# Side-chain replacements in a minibinder against ADP-ribosylation factor

The binder covered a surface of ADP-ribosylation factor, a small GTPase, formed by a loop, the strand that follows it and a neighboring helix. Aliphatic and aromatic side chains lined this patch, with charged residues around its edges.

Target sequence: MQTGEYNNRTNPETQRHSIGDSTAVNTQITKMGMAFAKLFSSFFGKKDMRILMVGLDAAGKTTILYKLKLGEIVTTIPTIGFNVETVEYKNISFTVWDVGGQDKIRPLWRHYFQNTQGLIFVVDSNDRERLTEAKEELSRMLSEDELRDAVLLVFANKQDLPNAMNAAEVTDKLGLHQLRNRSWYIQATCATSGDGLYEGLDWLSNELKKSH

Starting binder, 93 residues: SKFDEIEEELKKDADDYTKKKVKEKIKFHKDILADYVEKKKEKGEDGEDDEEDVKEIEKILLNTAVRMLFNTLEFPKEKKEKVLKLAEEYAAQ

This is the structural model for those sequences.
Amino acid sequence: MQTGEYNNRTNPETQRHSIGDSTAVNTQITKMGMAFAKLFSSFFGKKDMRILMVGLDAAGKTTILYKLKLGEIVTTIPTIGFNVETVEYKNISFTVWDVGGQDKIRPLWRHYFQNTQGLIFVVDSNDRERLTEAKEELSRMLSEDELRDAVLLVFANKQDLPNAMNAAEVTDKLGLHQLRNRSWYIQATCATSGDGLYEGLDWLSNELKKSH
Amino acid sequence: SKFDEIEEELKKDADDYTKKKVKEKIKFHKDILADYVEKKKEKGEDGEDDEEDVKEIEKILLNTAVRMLFNTLEFPKEKKEKVLKLAEEYAAQ
Repeated sequence: MQTGEYNNRTNPETQRHSIGDSTAVNTQITKMGMAFAKLFSSFFGKKDMRILMVGLDAAGKTTILYKLKLGEIVTTIPTIGFNVETVEYKNISFTVWDVGGQDKIRPLWRHYFQNTQGLIFVVDSNDRERLTEAKEELSRMLSEDELRDAVLLVFANKQDLPNAMNAAEVTDKLGLHQLRNRSWYIQATCATSGDGLYEGLDWLSNELKKSH
Repeated sequence: SKFDEIEEELKKDADDYTKKKVKEKIKFHKDILADYVEKKKEKGEDGEDDEEDVKEIEKILLNTAVRMLFNTLEFPKEKKEKVLKLAEEYAAQ
């Protein structure tokens, strides 16, 4: 009876407080992922630069944004209405929003096109039914005068899903081969694991250096 | 204005860099709202729906400005909570 009564096999994890707070979110934002900072360091201290990341709702844009900030997201601000997220580090801003939705908010988008040199378009590779809508929204973005010189990176996201379209299928469905006078690249990604994000951003940074 | 009140709260006890960024981002979004209102007048749009649209756009722009600043700069937790409460109160008016 004596030998079995002190069971210290339990992990004491159940006695810890929740650790998620708003301070952790701010720290992630101000650090801006080290890989991202290294990729874009040659642009620091120069003219303001904006990288837009857009796509239909639920394509994974917010997950990608927070992965670029070094990991887990600790959300401190409730979302109200149109969801524009911006992360700034030095002279570079990274701005994210959904391109679908009600037309009354579209006039706001052009105010965020200034100084945009990179456009990232995120596609849900498993959502065949909305791919025509995604192509239409991409075409509208690419027709904006302020985005005329922006290089295009496409993230074919959600590649972890078994029936997801591969990058070649997404390329065909979006009509990327028909783009003229536009530098573009497509990268298969899984935002939840981070797979493909560095490779895509590496291409983007190298392409931006050519027009530097 | 509601943007001005939020701006002053965010600048309170802040260093010069923070004050400059707050002023810059608040002005950016105030200018977006002003442009939106001007464009509606030029089109001759009127009625109660136009007034509700302007109110909704103002709420969105105020929220966007606050989120941008919180994502870009560090603020004490208590200040962030106070500013969010102010923004919610203004949206309810």

All structures and outcomes here were computed predictions, and none was measured experimentally.

At the start, the binder's second helix lay against target H111 and Y112, while its third ran along target F82, V84 and T86. Each design was made from, and compared with, the parent sequence, meaning the top-scoring binder up to that point.

## 1. E74Y

E74Y scored level with the parent sequence. Neither glutamate nor tyrosine at this binder loop position kept a lasting contact with the target. Elsewhere, binder I60 reached target I80, and binder N63 and N71 hydrogen-bonded to the backbone of target P78 and V74, without a net benefit.

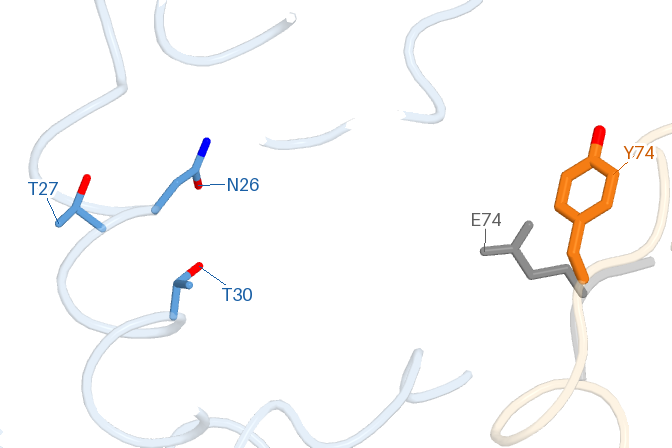
Binder replacement E74Y with target N26, T27 and T30, showing the old side chain in gray, the new one in orange and target residues in blue. Here and below, any dashes link polar atoms that lie close in one sampled model; only those that persist from model to model count as bonds in the text.

## 2. E56S

Replacing E56 with serine in the third helix made no appreciable difference in silico. The glutamate's salt bridge to target K104 became a hydrogen bond to the same lysine, suggesting that a negative charge was dispensable here. The parent sequence was kept.

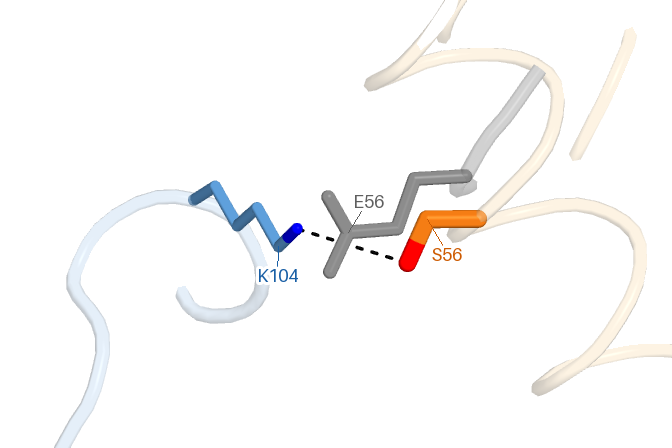
Binder replacement E56S with target K104.

## 3. R67K

The R67K design tied with the parent sequence. In the third helix, arginine had formed a salt bridge with target E85 and a hydrogen bond to the backbone of target I77. Lysine kept the salt bridge and rested against I77 instead, so the shared positive charge may have been enough.

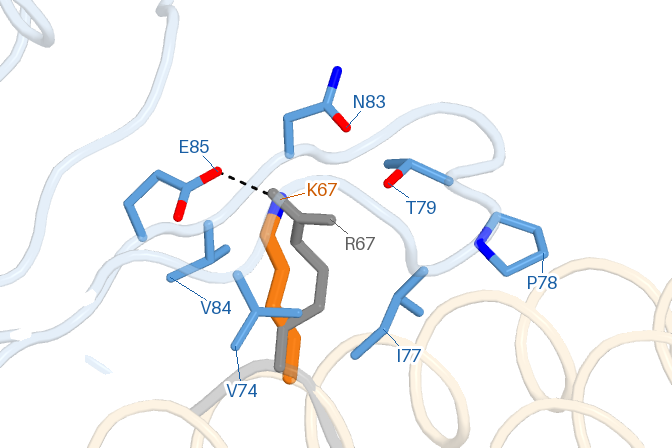
Binder replacement R67K with target residues including I77 and E85.

## 4. Y36F

Y36F brought neither a predicted gain nor a loss. The tyrosine, in the second helix, had only grazed target K104 and L108, and phenylalanine grazed just K104. The hydroxyl apparently contributed little, and contacts added elsewhere, including binder L84 with target I77, did not lift the design.

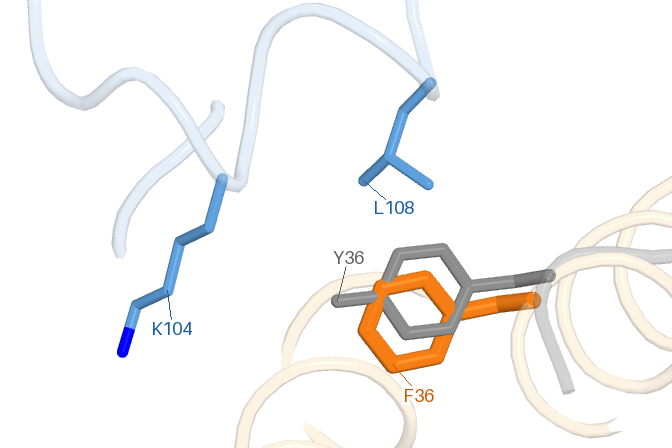
Binder replacement Y36F with target K104 and L108.

## 5. I32V

With I32V, the design scored about the same as the parent sequence. Isoleucine in the second helix had lain against target H111 and Y112, whereas the shorter valine reached only H111. Binder R67 gained a hydrogen bond to target N83. The smaller side chain seemed tolerable, but was not carried forward.

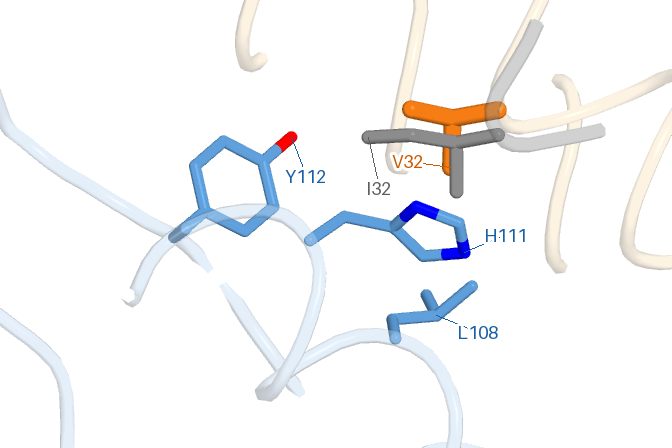
Binder replacement I32V with target L108, H111 and Y112.

## 6. I32L

I32L underperformed the parent sequence in silico. Leucine still met target H111 and Y112, but the binder settled into a different position, with its L61 against target L108 and its L84 against target I77. These contacts did not explain the loss. Isoleucine and valine both branch at the beta carbon and leucine does not, so shape may have mattered.

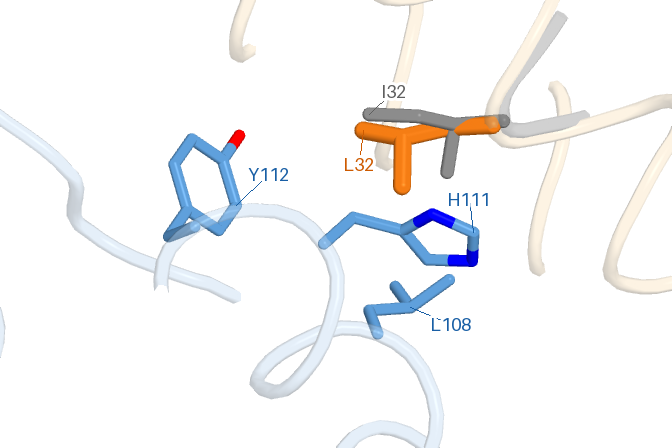
Binder replacement I32L with target L108, H111 and Y112.

## 7. T72R

T72R gave a predicted loss. Threonine in the third helix had only brushed target E88, while arginine formed a salt bridge with target D48 and a hydrogen bond to the backbone of target K90. The binder moved, however, and its H29 lost a hydrogen bond to target Y112. The new polar contacts may not have repaid that rearrangement, and the replacement was dropped.

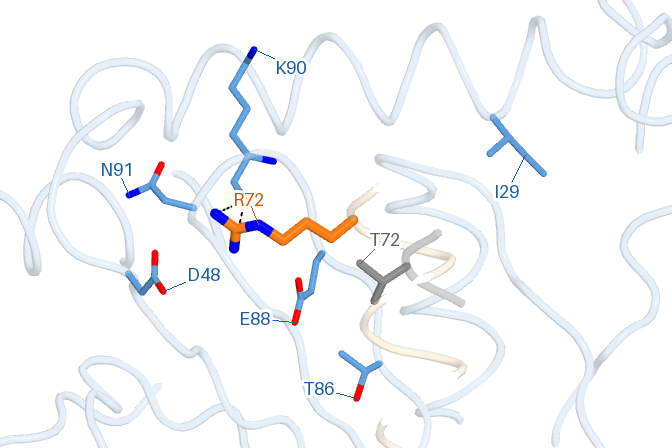
Binder replacement T72R with target residues including D48, E88 and K90.

## 8. E56Y

The E56Y design was on a par with the parent sequence. Tyrosine gave up the salt bridge to target K104, lay along K104 and target Q102, and hydrogen-bonded to Q102. With glutamate, serine and tyrosine all scoring alike, this binder position appeared permissive.

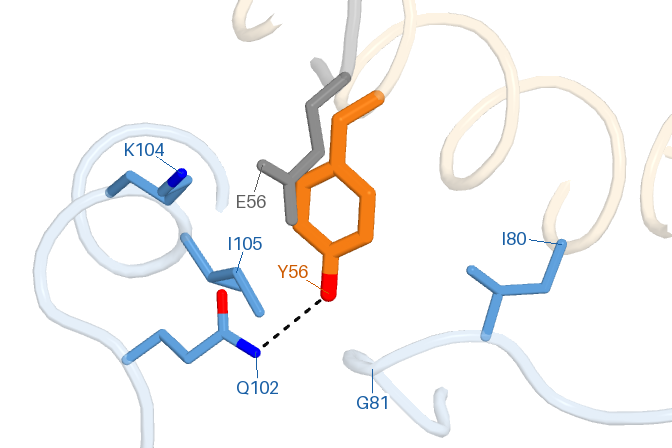
Binder replacement E56Y with target residues including Q102 and K104.

## 9. D53N

D53N left the prediction essentially unchanged. Aspartate in the third helix had formed a salt bridge with target K104, which the neutral asparagine hardly reached. The bridge seemed expendable, perhaps because binder E56 was still available to pair with that lysine.

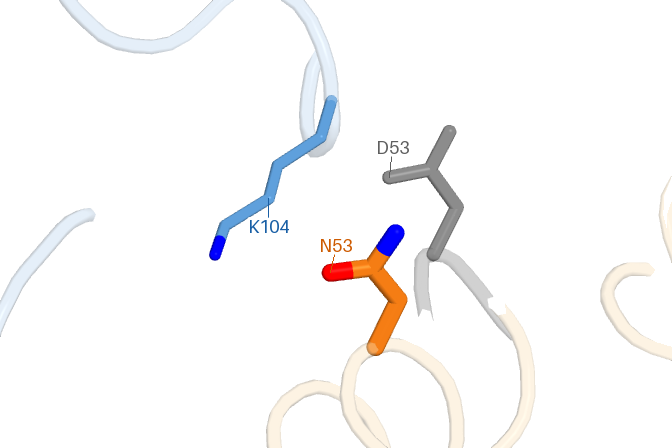
Binder replacement D53N with target K104.

## 10. T72I

T72I outperformed the parent sequence in silico. Where threonine had skimmed target E88, isoleucine nestled against both V87 and E88 on the target strand. The binder repositioned, bringing its I60 to target I80 and its N63 and N71 into hydrogen bonds with the backbone of target P78 and V74.

Those secondary contacts had also appeared in design 1 without benefit, so the isoleucine's own packing was the likelier cause. A compact nonpolar side chain seemed to suit this strand better than the long, charged arginine had. This design became the parent sequence.

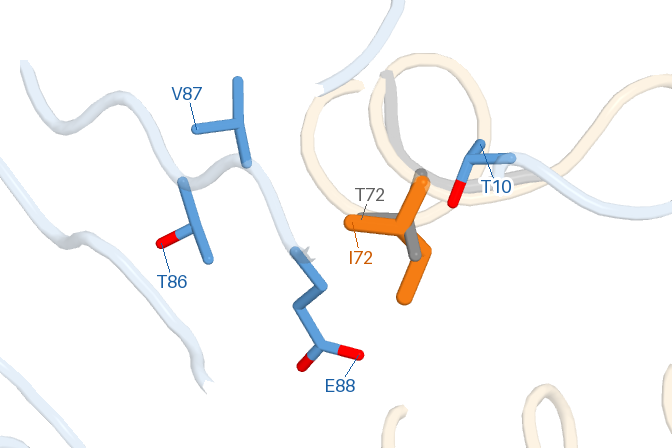
Binder replacement T72I with target residues including V87 and E88, the old binder overlaid on the new pose.

## 11. T18S and I60Y

Together, T18S and I60Y scored below the parent sequence. Binder position 18, in the second helix, made no persistent target contact with either side chain. In the third helix, Y60 kept isoleucine's contacts with target I80 and F82 and added a hydrogen bond to the backbone of target V84.

The binder was displaced, though. Its N63 lost hold of target P78 and I80, and its R67 lost the hydrogen bond to target I77. The bulky ring may have pushed the helix away from this loop, but neither replacement was tested alone, and both were discarded.

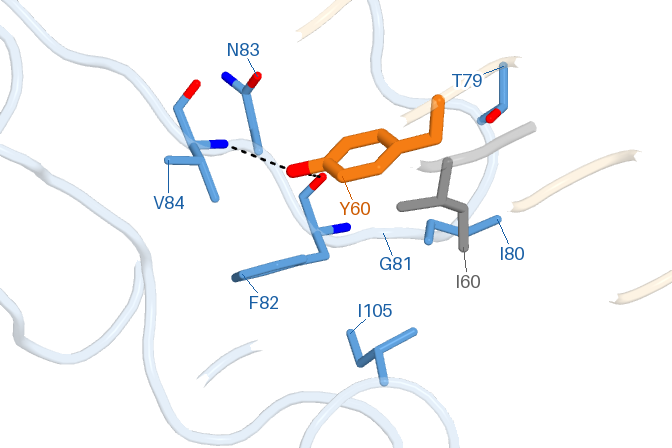
Binder replacement I60Y with target residues including I80, F82 and V84.

## 12. Y17F

Y17F matched the parent sequence in silico. Neither ring at this position in the second helix engaged the target consistently, so removing the hydroxyl had no evident interaction to disturb.

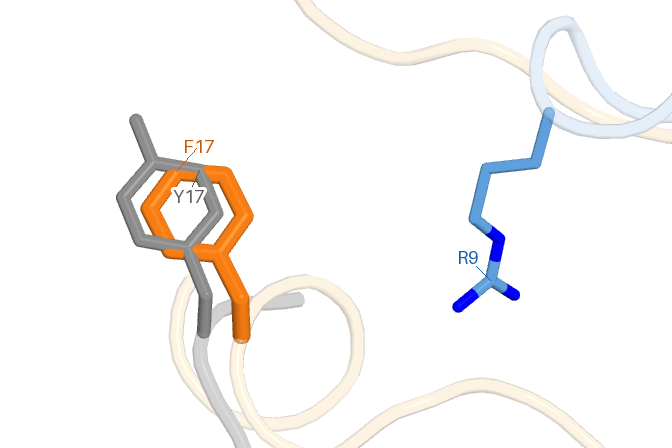
Binder replacement Y17F with target R9.

## 13. T64I and E88K

The pair T64I and E88K produced a predicted gain. In the third helix, threonine had contacted target V84, and isoleucine extended that contact to target F82. Binder position 88, in the fourth helix, had no stable target contact as glutamate or lysine.

Exchanging a hydroxyl for hydrocarbon beside nonpolar target residues was a plausible explanation, but no design separated it from the charge reversal. Both replacements entered the parent sequence.

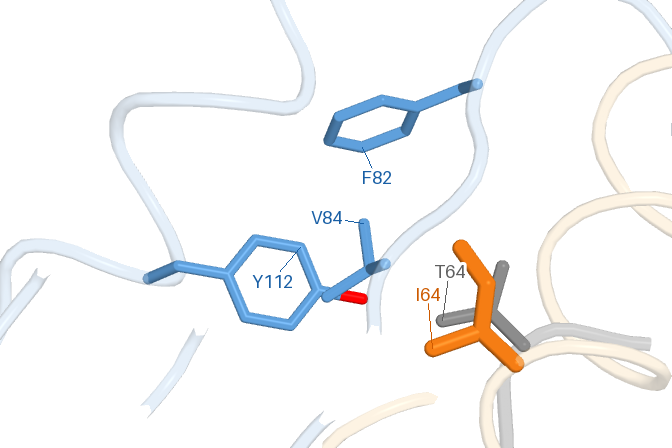
Binder replacement T64I with target F82, V84 and Y112.

## 14. K21R

K21R scored neither above nor below the parent sequence. From the second helix, arginine made the same salt bridge to target E88 as lysine had, so either positive side chain appeared adequate. A new contact between binder R67 and target V74 brought no evident advantage.

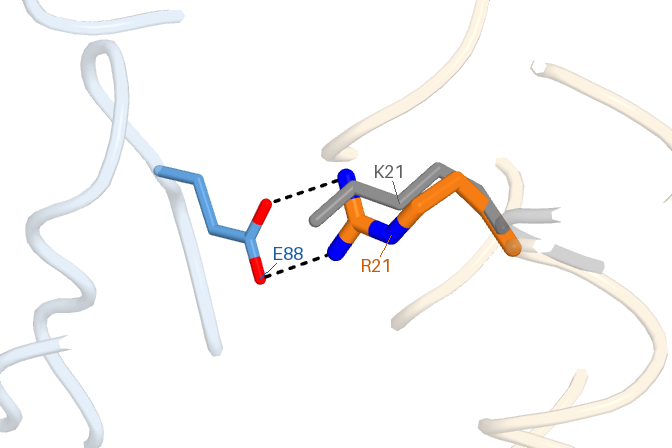
Binder replacement K21R with target E88.

## 15. N71D

A predicted loss followed N71D. Asparagine in the third helix had touched target I73 and hydrogen-bonded to target E85 and the backbone of target V74 and T86. Aspartate engaged only T86, and binder F70 lost contact with target V74.

Unlike asparagine, aspartate has no side-chain amide to donate hydrogen bonds, and its charge was probably unwelcome near E85. Nonpolar contacts gained by binder I60, I64 and I72 did not compensate, and N71 was retained.

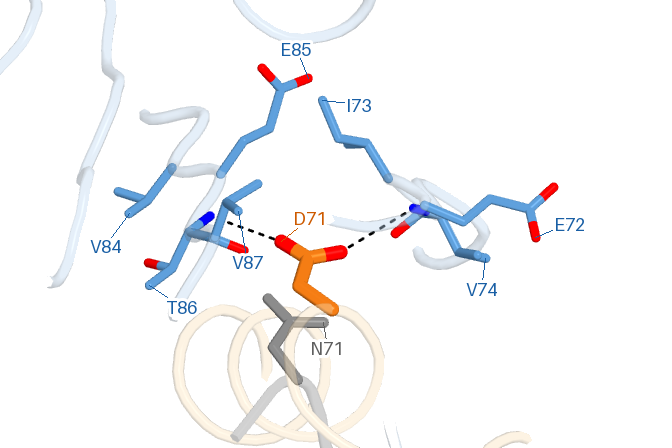
Binder replacement N71D with target residues including I73, V74, E85 and T86.

## 16. F28M and I32V

Combining F28M with I32V underperformed in silico. Both original residues in the second helix had contacted target H111 and Y112. Afterward, M28 reached only Y112 and V32 only H111, while binder N71 lost contact with target I73.

Because I32V alone had been neutral in an earlier parent sequence, removal of the aromatic ring was a reasonable suspect, though thinning both side chains at once could also have been responsible. Neither replacement was kept.

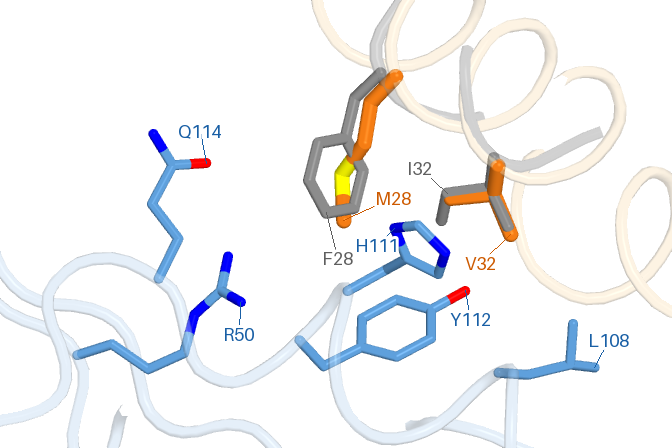
Binder replacements F28M and I32V with target residues including H111 and Y112.

## 17. L61F

L61F scored above the parent sequence. Leucine in the third helix had made only glancing contact with target L108 and Y112, whereas phenylalanine fitted against target F82, I105, L108 and Y112. The larger ring probably filled a hydrophobic hollow that leucine had left partly empty.

Binder I32 and Y36 also reached target L108, and binder I64 met target N83. The design gained despite losing the hydrogen bond from binder H29 to target Y112 and the contacts of binder I57 and I60 with target L108 and I80, respectively. L61F was carried forward.

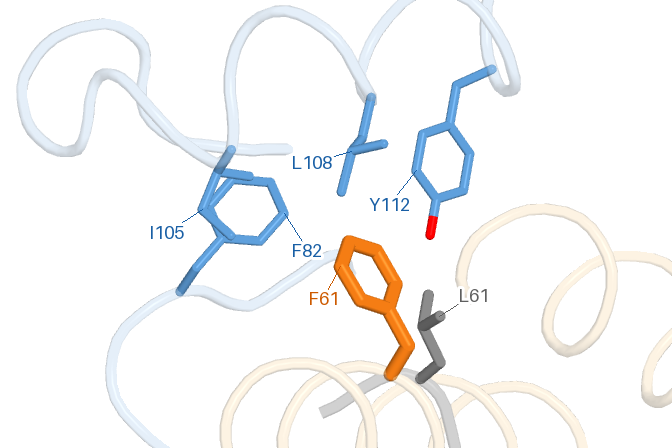
Binder replacement L61F with target F82, I105, L108 and Y112.

## The final design and what the target favored

The best design carried L61F, T64I, T72I and E88K. It scored far above the starting binder, and its interface was predicted with confidence.

Final sequence: SKFDEIEEELKKDADDYTKKKVKEKIKFHKDILADYVEKKKEKGEDGEDDEEDVKEIEKIFLNIAVRMLFNILEFPKEKKEKVLKLAKEYAAQ

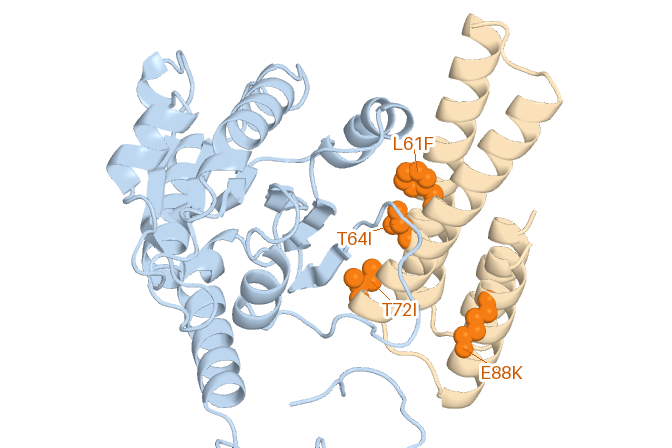
The final complex, with the target in pale blue, the binder in pale orange and side chains that differ from the start as orange spheres.

The predictions favored a nonpolar center, with phenylalanine at binder position 61 among target F82, I105, L108 and Y112, and isoleucine at 72 against target V87 and E88. Isoleucine at 64, beside target F82 and V84, fitted this pattern, although it was only tested alongside E88K. Over target H111 and Y112, the models supported keeping binder F28 and a beta-branched residue at 32.

Among polar positions, the predictions favored asparagine at binder 71 for its hydrogen bonds to target E85 and the nearby backbone. Lysine and arginine served equally at binder 21 and 67, opposite target E88 and E85, while either acidic partner of target K104 could be replaced on its own.

The predictions argued against leucine at binder 32, arginine at 72 and aspartate at 71. Less certainly, since each came with another replacement, they also suggested avoiding tyrosine at 60 and methionine at 28.